Side-chain swaps in an antibody Fv against a lipocalin-like protein

The target is a lipocalin-like domain-containing protein from Flavobacteriaceae.

Target sequence: MKKPILFLALASMVAFTNCSKDDDDTDPIVGTWVSESSITPEGGETTTYKDIWIFEEDHTGAYTDTTNGQVNRETDFIWTKTDEGYEVDYAEEGVRNNETFTIGELLGETTLEKGGALIAMKE

Starting Fv, with VH and VL each numbered sequentially: VH: EVQLVQSGAEVKKPGSSVKVSCKASGYTFDRYFIHWVRQAPGQGLEWIGEILTDAGYINYNQKFKDRATLTVDKSTSTAYMELSSLRSEDTAVYYCARNLFNSPFIAIPAIWGQGTLVTVSS VL: DIQMTQSPSSVSASVGDRVTITCKASQGIDYYLAWYQQKPGKSPKLLIYAAGNLASGVPSRFSDSGSGTDFTLTISSLQPEDFATYFCQQYDDLPYTFGGGTKVEIK

Predicted complex (target, then binder):
Amino acid sequence: MKKPILFLALASMVAFTNCSKDDDDTDPIVGTWVSESSITPEGGETTTYKDIWIFEEDHTGAYTDTTNGQVNRETDFIWTKTDEGYEVDYAEEGVRNNETFTIGELLGETTLEKGGALIAMKE
Amino acid sequence: EVQLVQSGAEVKKPGSSVKVSCKASGYTFDRYFIHWVRQAPGQGLEWIGEILTDAGYINYNQKFKDRATLTVDKSTSTAYMELSSLRSEDTAVYYCARNLFNSPFIAIPAIWGQGTLVTVSS
Amino acid sequence: DIQMTQSPSSVSASVGDRVTITCKASQGIDYYLAWYQQKPGKSPKLLIYAAGNLASGVPSRFSDSGSGTDFTLTISSLQPEDFATYFCQQYDDLPYTFGGGTKVEIK
Repeated sequence: MKKPILFLALASMVAFTNCSKDDDDTDPIVGTWVSESSITPEGGETTTYKDIWIFEEDHTGAYTDTTNGQVNRETDFIWTKTDEGYEVDYAEEGVRNNETFTIGELLGETTLEKGGALIAMKE
Repeated sequence: EVQLVQSGAEVKKPGSSVKVSCKASGYTFDRYFIHWVRQAPGQGLEWIGEILTDAGYINYNQKFKDRATLTVDKSTSTAYMELSSLRSEDTAVYYCARNLFNSPFIAIPAIWGQGTLVTVSS
Repeated sequence: DIQMTQSPSSVSASVGDRVTITCKASQGIDYYLAWYQQKPGKSPKLLIYAAGNLASGVPSRFSDSGSGTDFTLTISSLQPEDFATYFCQQYDDLPYTFGGGTKVEIK
């Protein structure tokens, strides 16, 4: 039985039960955000592409890009909350351009967005 | 196999509206979003927008946001694009295309309908 | 909007020639670029996405290179079925935009 990729790929990522306590001072960007997309050619094997952003409370973070679990590209970053959203400044040149994210919602799931486009969902 | 079959050609007067349908088959319809792209005669391609569900995921090219309406009918696996206040420069072939991936995160129109010619005659 | 500039607008070539088509983005788009082939009267066909990923059924004579702003599609040995118009498309930022196209014609 194939799971719905939009939500099962995100919901079936590691079920993270280590919830932060009721400290409302934690910025909603802090945590792990995942973008997962798969393709299965006719008669072929599934290839799964995954992007992962980890935002830390100390305004640091890490980005990883994988194919079938193999790391293609990765970089640390710093982030800053502004009136326009969350500005991300990647440390490694050529991995990913600096960008500004916002947080939204799709079908009850918390989303990471850029200019209205869905980038990832919170794990 | 995966197919997108569009409604037939339309001839419209300026100021009117057109609604193009795109019937999908061969896959789980609500798992893949649908792009709409147009091509004026002898011209390049212009992205209009994308839709997964009426309530959740619709993005428009701002150029069309005030005139284009994207909808879906899940019970018939059909997507619709309506363009209002038509002008002669809206004369184009309108395509629907299924996204490559069954996710919203990588937006690549991959499996295209046959196209619908909309002619706006003055 | 990210503008995608293709060059040349057309090229005349013979079967067996190596053909190179360039696409330039008005800002960095990392590797978020796709290439399409379109024959007269037909819908576009996806060729390549995400820097070097050939779509299903696309022959290995098609390849691409580049990242950031400058991208190239190469047809290593042109075949009769390759005479078509080729478009690039960025999918980094909304709205998604296409290049103006490069028509490959038989000499």

All structures and binding effects here are computed, not measured.

1. Is the VH P104→I variant expected to keep, gain or lose binding? It is likely to lose binding. In the starting Fv, this CDR-H3 proline rests against target L118. With isoleucine, the Fv cannot be placed reliably on the target, so its contacts are unknown. Proline restricts the backbone and may hold the loop in a useful shape. The starting Fv remains the working design.

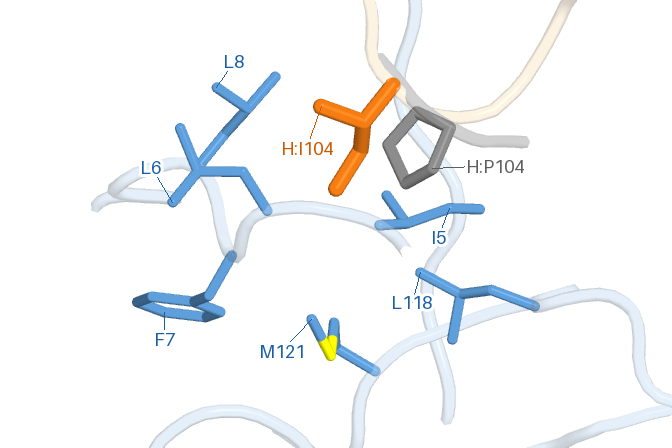
VH P104→I near target L118 and M121, with the old side chain gray, the new one orange and target residues blue. The close-ups each come from a single predicted structure, whose polar contacts are dashed; the description keeps to bonds found in a majority of the models.

2. Is VH F101→R + VL Y31→H a predicted gain or loss for binding? Seemingly a large loss. VH F101 in CDR-H3 lies against target S37, S38, I39 and Y49, while VL Y31 in CDR-L1 hydrogen-bonds to target D65 and leans on R73. The variant has no dependable bound model. Giving up aromatic packing is a plausible cause, but neither swap can be blamed individually, and both are dropped.

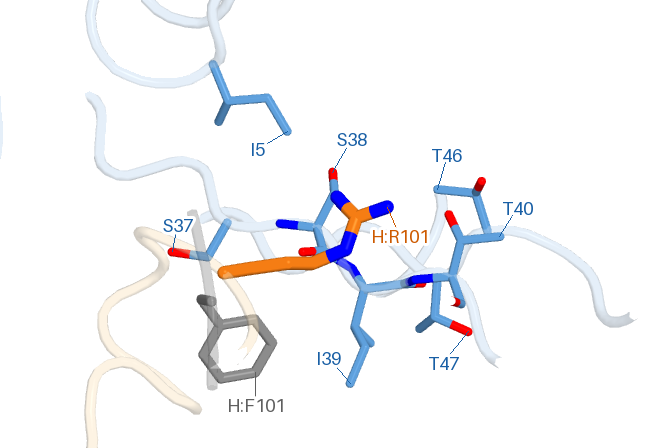
VH F101→R, overlaid on the earlier design's pose, beside target S37, S38 and I39.

3. Does VH N59→I + VH N102→F make this Fv a better binder? No, it is predicted to be a worse one. VH N59 in CDR-H2 only grazes target G116, as VH N102 in CDR-H3 does target S38. With hydrophobic side chains at both positions, the binding arrangement becomes uncertain. Such faint original contacts do not explain the loss, and the pair is set aside.

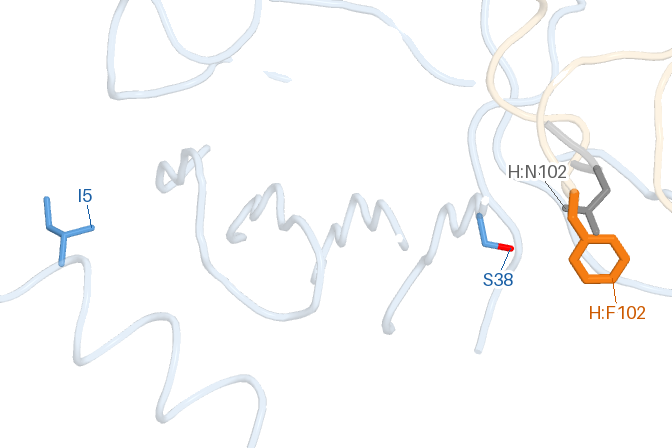
VH N102→F with target I5 and S38.

4. Would VH F105→S + VL L94→H strengthen the Fv's grip on the target? No, it greatly weakens the modelled grip. VH F105 in CDR-H3 covers target S35 and the hydrophobic stretch from L118 to M121, and VL L94 in CDR-L3 sits against target G116 and A117. No trustworthy pose emerges for the variant. Polar replacements probably suit these surfaces poorly, though this step cannot separate their effects. Neither is kept.

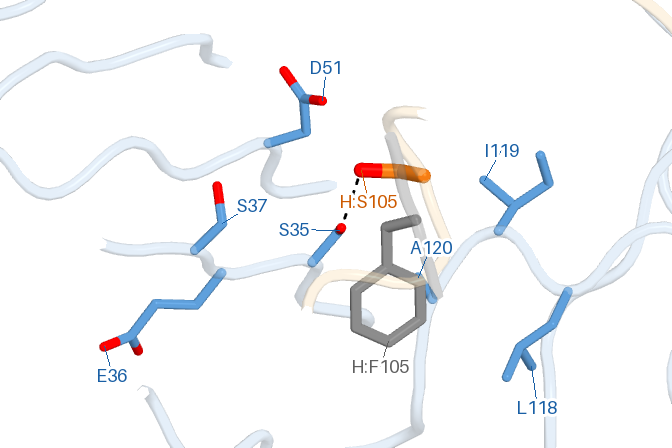
VH F105→S among target S35, L118, I119 and A120.

5. Does VL D30→G leave the target bound more firmly than the working design does? Yes, more firmly, by prediction. The CDR-L1 aspartate touches target N97 and hydrogen-bonds to its backbone, whereas glycine hardly reaches it. Elsewhere, VH Y57 gains a hydrogen bond to the backbone of target L118. A flexible glycine may let the Fv settle differently, but the local contacts do not explain the gain. The swap enters the working design.

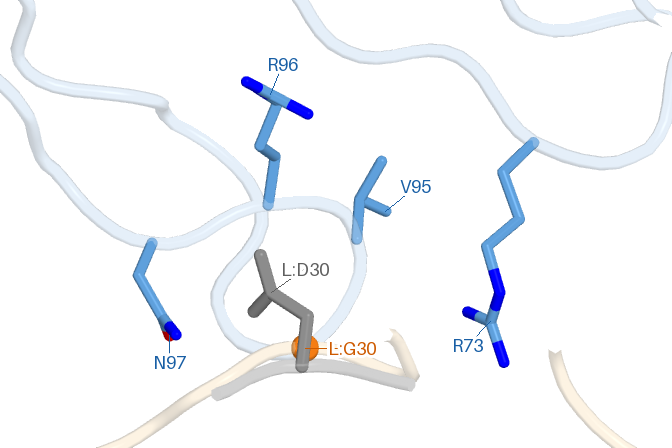
VL D30→G near target R73, R96 and N97.

6. Should the VH Y57→R variant keep, gain or lose binding? It is expected to gain a great deal. The CDR-H2 tyrosine rests on target L118 and hydrogen-bonds to the backbones of G116 and L118. Arginine retains the G116 bond and the L118 packing, gives up the L118 bond and adds a salt bridge to target E113. Its long chain and positive tip seem well suited to a hydrophobic spot beside an acid. The swap is carried forward.

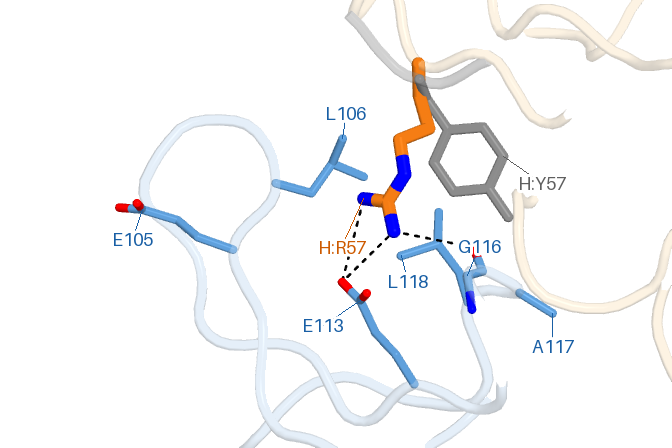
VH Y57→R with target E113, G116 and L118.

7. With VH R57 and VL G30 in place, is VH P104→I a gain or a loss for binding? The prediction is a large loss. Isoleucine meets target L118 as proline does, but VH F101 loses its packing against target S38, and framework residue VL Y49 loses its packing against target Y49. These indirect changes suggest that the proline helps position other parts of the interface, and it stays.

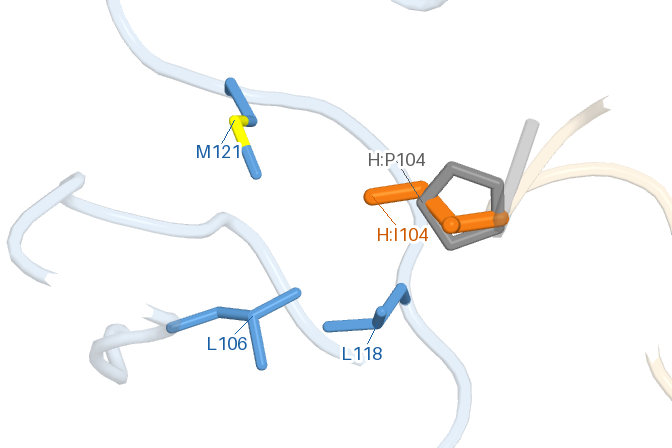
VH P104→I beside target L106, L118 and M121.

8. Does VH A110→G + VL G30→D make a better binder? Yes, it is predicted to. VL G30 now has no lasting contact with the target, while the restored aspartate lies against target R96 and N97 and hydrogen-bonds to N97, including its backbone. VH position 110, in CDR-H3, makes no steady contact as either residue, so any effect there is probably indirect. Because removing the same aspartate helps in step 5, its value may depend on the surrounding sequence, or VH G110 may supply the gain. Both swaps join the working design.

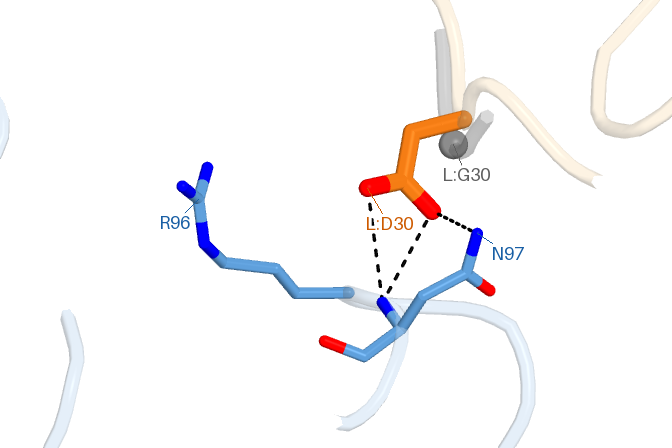
VL G30→D with target R96 and N97.

9. Would VH P104→I strengthen the grip of this updated working design? No, it weakens the computed grip. Contact with target L118 survives, but VH F101 again comes away from target S38. The proline is retained, and the pattern across different backgrounds suggests that hydrophobic bulk cannot replace its hold on the loop's shape.

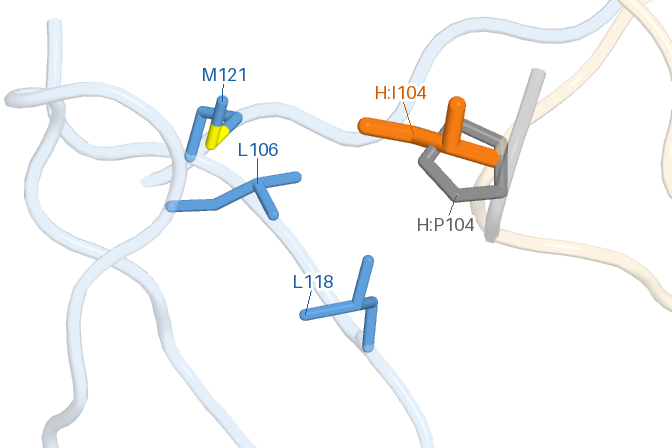
VH P104→I shown with target L106, L118 and M121.

10. Does VH N102→D leave the target held more firmly than the working design does? No, about as firmly in the model. The asparagine only brushes target S38, and aspartate finds no stable partner. A salt bridge between VL D93 and target K114 also disappears, at little apparent cost. This peripheral CDR-H3 position seems to tolerate a negative charge, but the swap is not adopted.

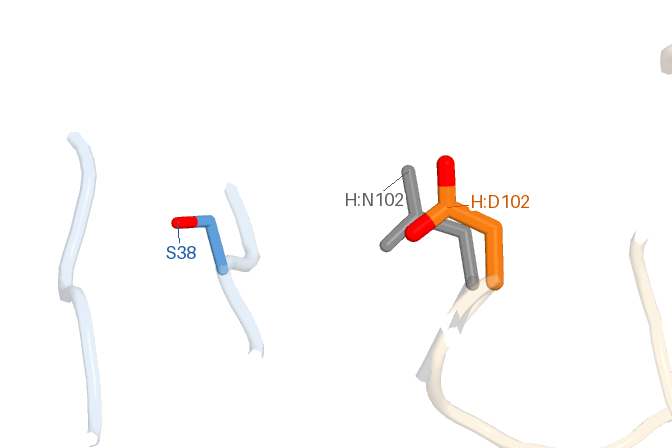
VH N102→D near target S38.

11. Is the VL D92→N variant expected to keep, gain or lose binding? It is likely to keep it. The CDR-L3 aspartate forms a salt bridge with target K114, which the neutral asparagine scarcely contacts. Neighbouring VL D93 also pairs with that lysine in the working design and may cushion the change. VL D92 stays.

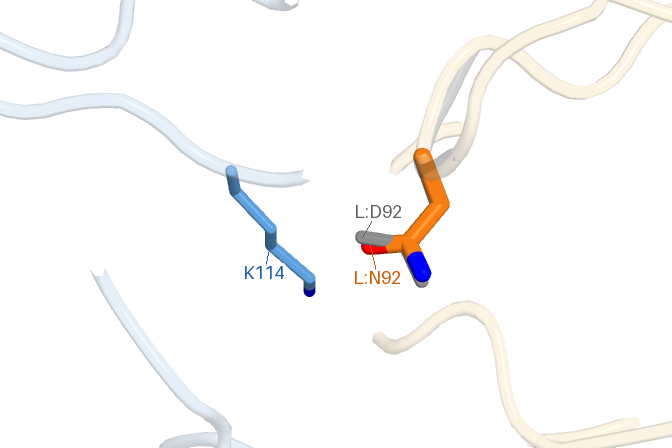
VL D92→N beside target K114.

12. Is VL Y32→H a gain or a loss for predicted binding? Seemingly neither; it is a wash. The CDR-L1 tyrosine hydrogen-bonds to target R96, while the shorter histidine only just reaches it. Meanwhile, VH R57 gains a hydrogen bond to the backbone of target E105, which may compensate. The working design is unchanged.

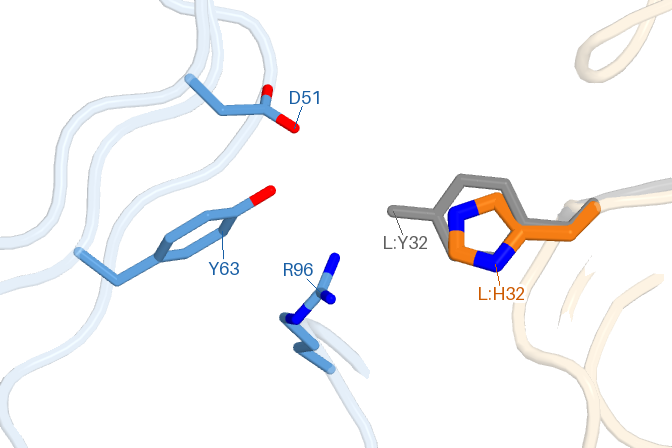
VL Y32→H among target D51, Y63 and R96.

13. Does VH A55→F make the Fv a better binder? No, a worse one, according to the prediction. The small CDR-H2 alanine fits against target L106 and L107, whereas phenylalanine keeps no consistent contact with the target. Although leucines usually welcome a hydrophobic partner, the ring is probably too large for this space. Alanine is kept.

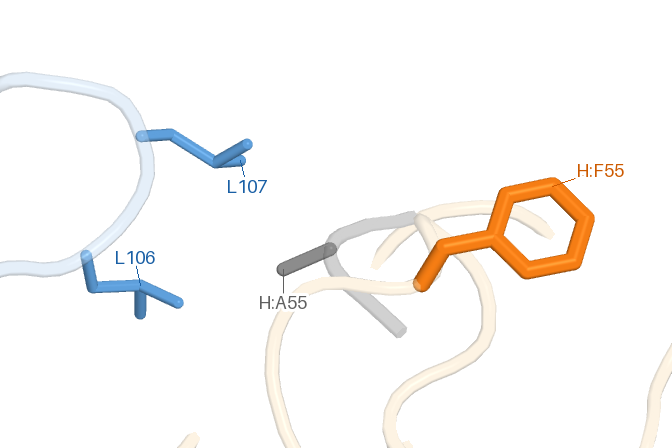
VH A55→F with target L106 and L107.

14. Would VH F105→P strengthen the Fv's hold on the target? No, it sharply weakens the predicted hold. The phenylalanine's broad contact with target S35 and L118 through M121 shrinks to a glancing touch on L118. VH S103 and VH I106 also stop packing against target S37, and new packing between VL N53 and target Y49 does not make up the difference. Proline probably both uncovers the hydrophobic patch and distorts CDR-H3, so the swap is discarded.

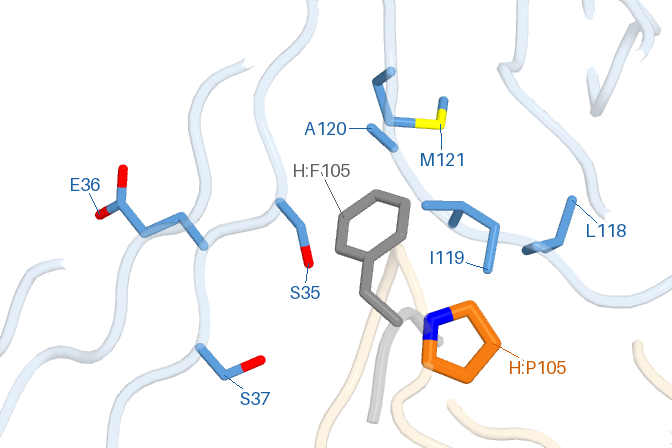
VH F105→P beside target S35, S37 and L118 through M121.

The best design overall comes from step 8 and is predicted to bind far better than the starting Fv. It differs by VH Y57→R + VH A110→G, since VL position 30 returns to aspartate.

Final sequence: VH: EVQLVQSGAEVKKPGSSVKVSCKASGYTFDRYFIHWVRQAPGQGLEWIGEILTDAGRINYNQKFKDRATLTVDKSTSTAYMELSSLRSEDTAVYYCARNLFNSPFIAIPGIWGQGTLVTVSS VL: DIQMTQSPSSVSASVGDRVTITCKASQGIDYYLAWYQQKPGKSPKLLIYAAGNLASGVPSRFSDSGSGTDFTLTISSLQPEDFATYFCQQYDDLPYTFGGGTKVEIK

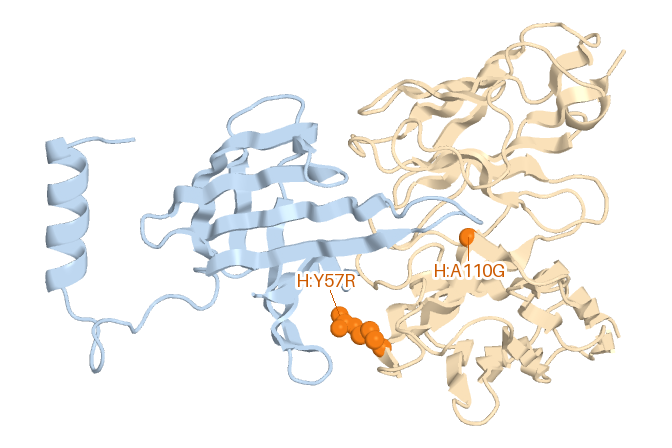
The final complex, with the target pale blue, the Fv pale orange and the changes VH Y57→R + VH A110→G as orange spheres.

Against this target, the predictions favor a CDR-H3 that lays aromatic rings on the strands: VH F101 over target S37 to I39 and Y49, and VH F105 over target L118 to M121. Between them, VH P104 is consistently preferred to isoleucine, probably for loop shape. In CDR-H2 they favor a small residue at VH 55, against target L106 and L107, and a long, positive one at VH 57, reaching target E113 while covering L118. That arginine gives the clearest single gain.

VL supplies mostly polar contacts, to target Y49, D65, R96, N97 and K114. The VL D92 salt bridge and the VL Y32 hydrogen bond each appear dispensable alone, while VL Y31 and VL L94 are tested only in pairs. VH G110 and VL D30 are favored together, with their separate shares unresolved. The predictions argue against replacing the CDR-H3 aromatics or their intervening proline, adding bulk at VH 55, or making VH 59 and VH 102 hydrophobic together.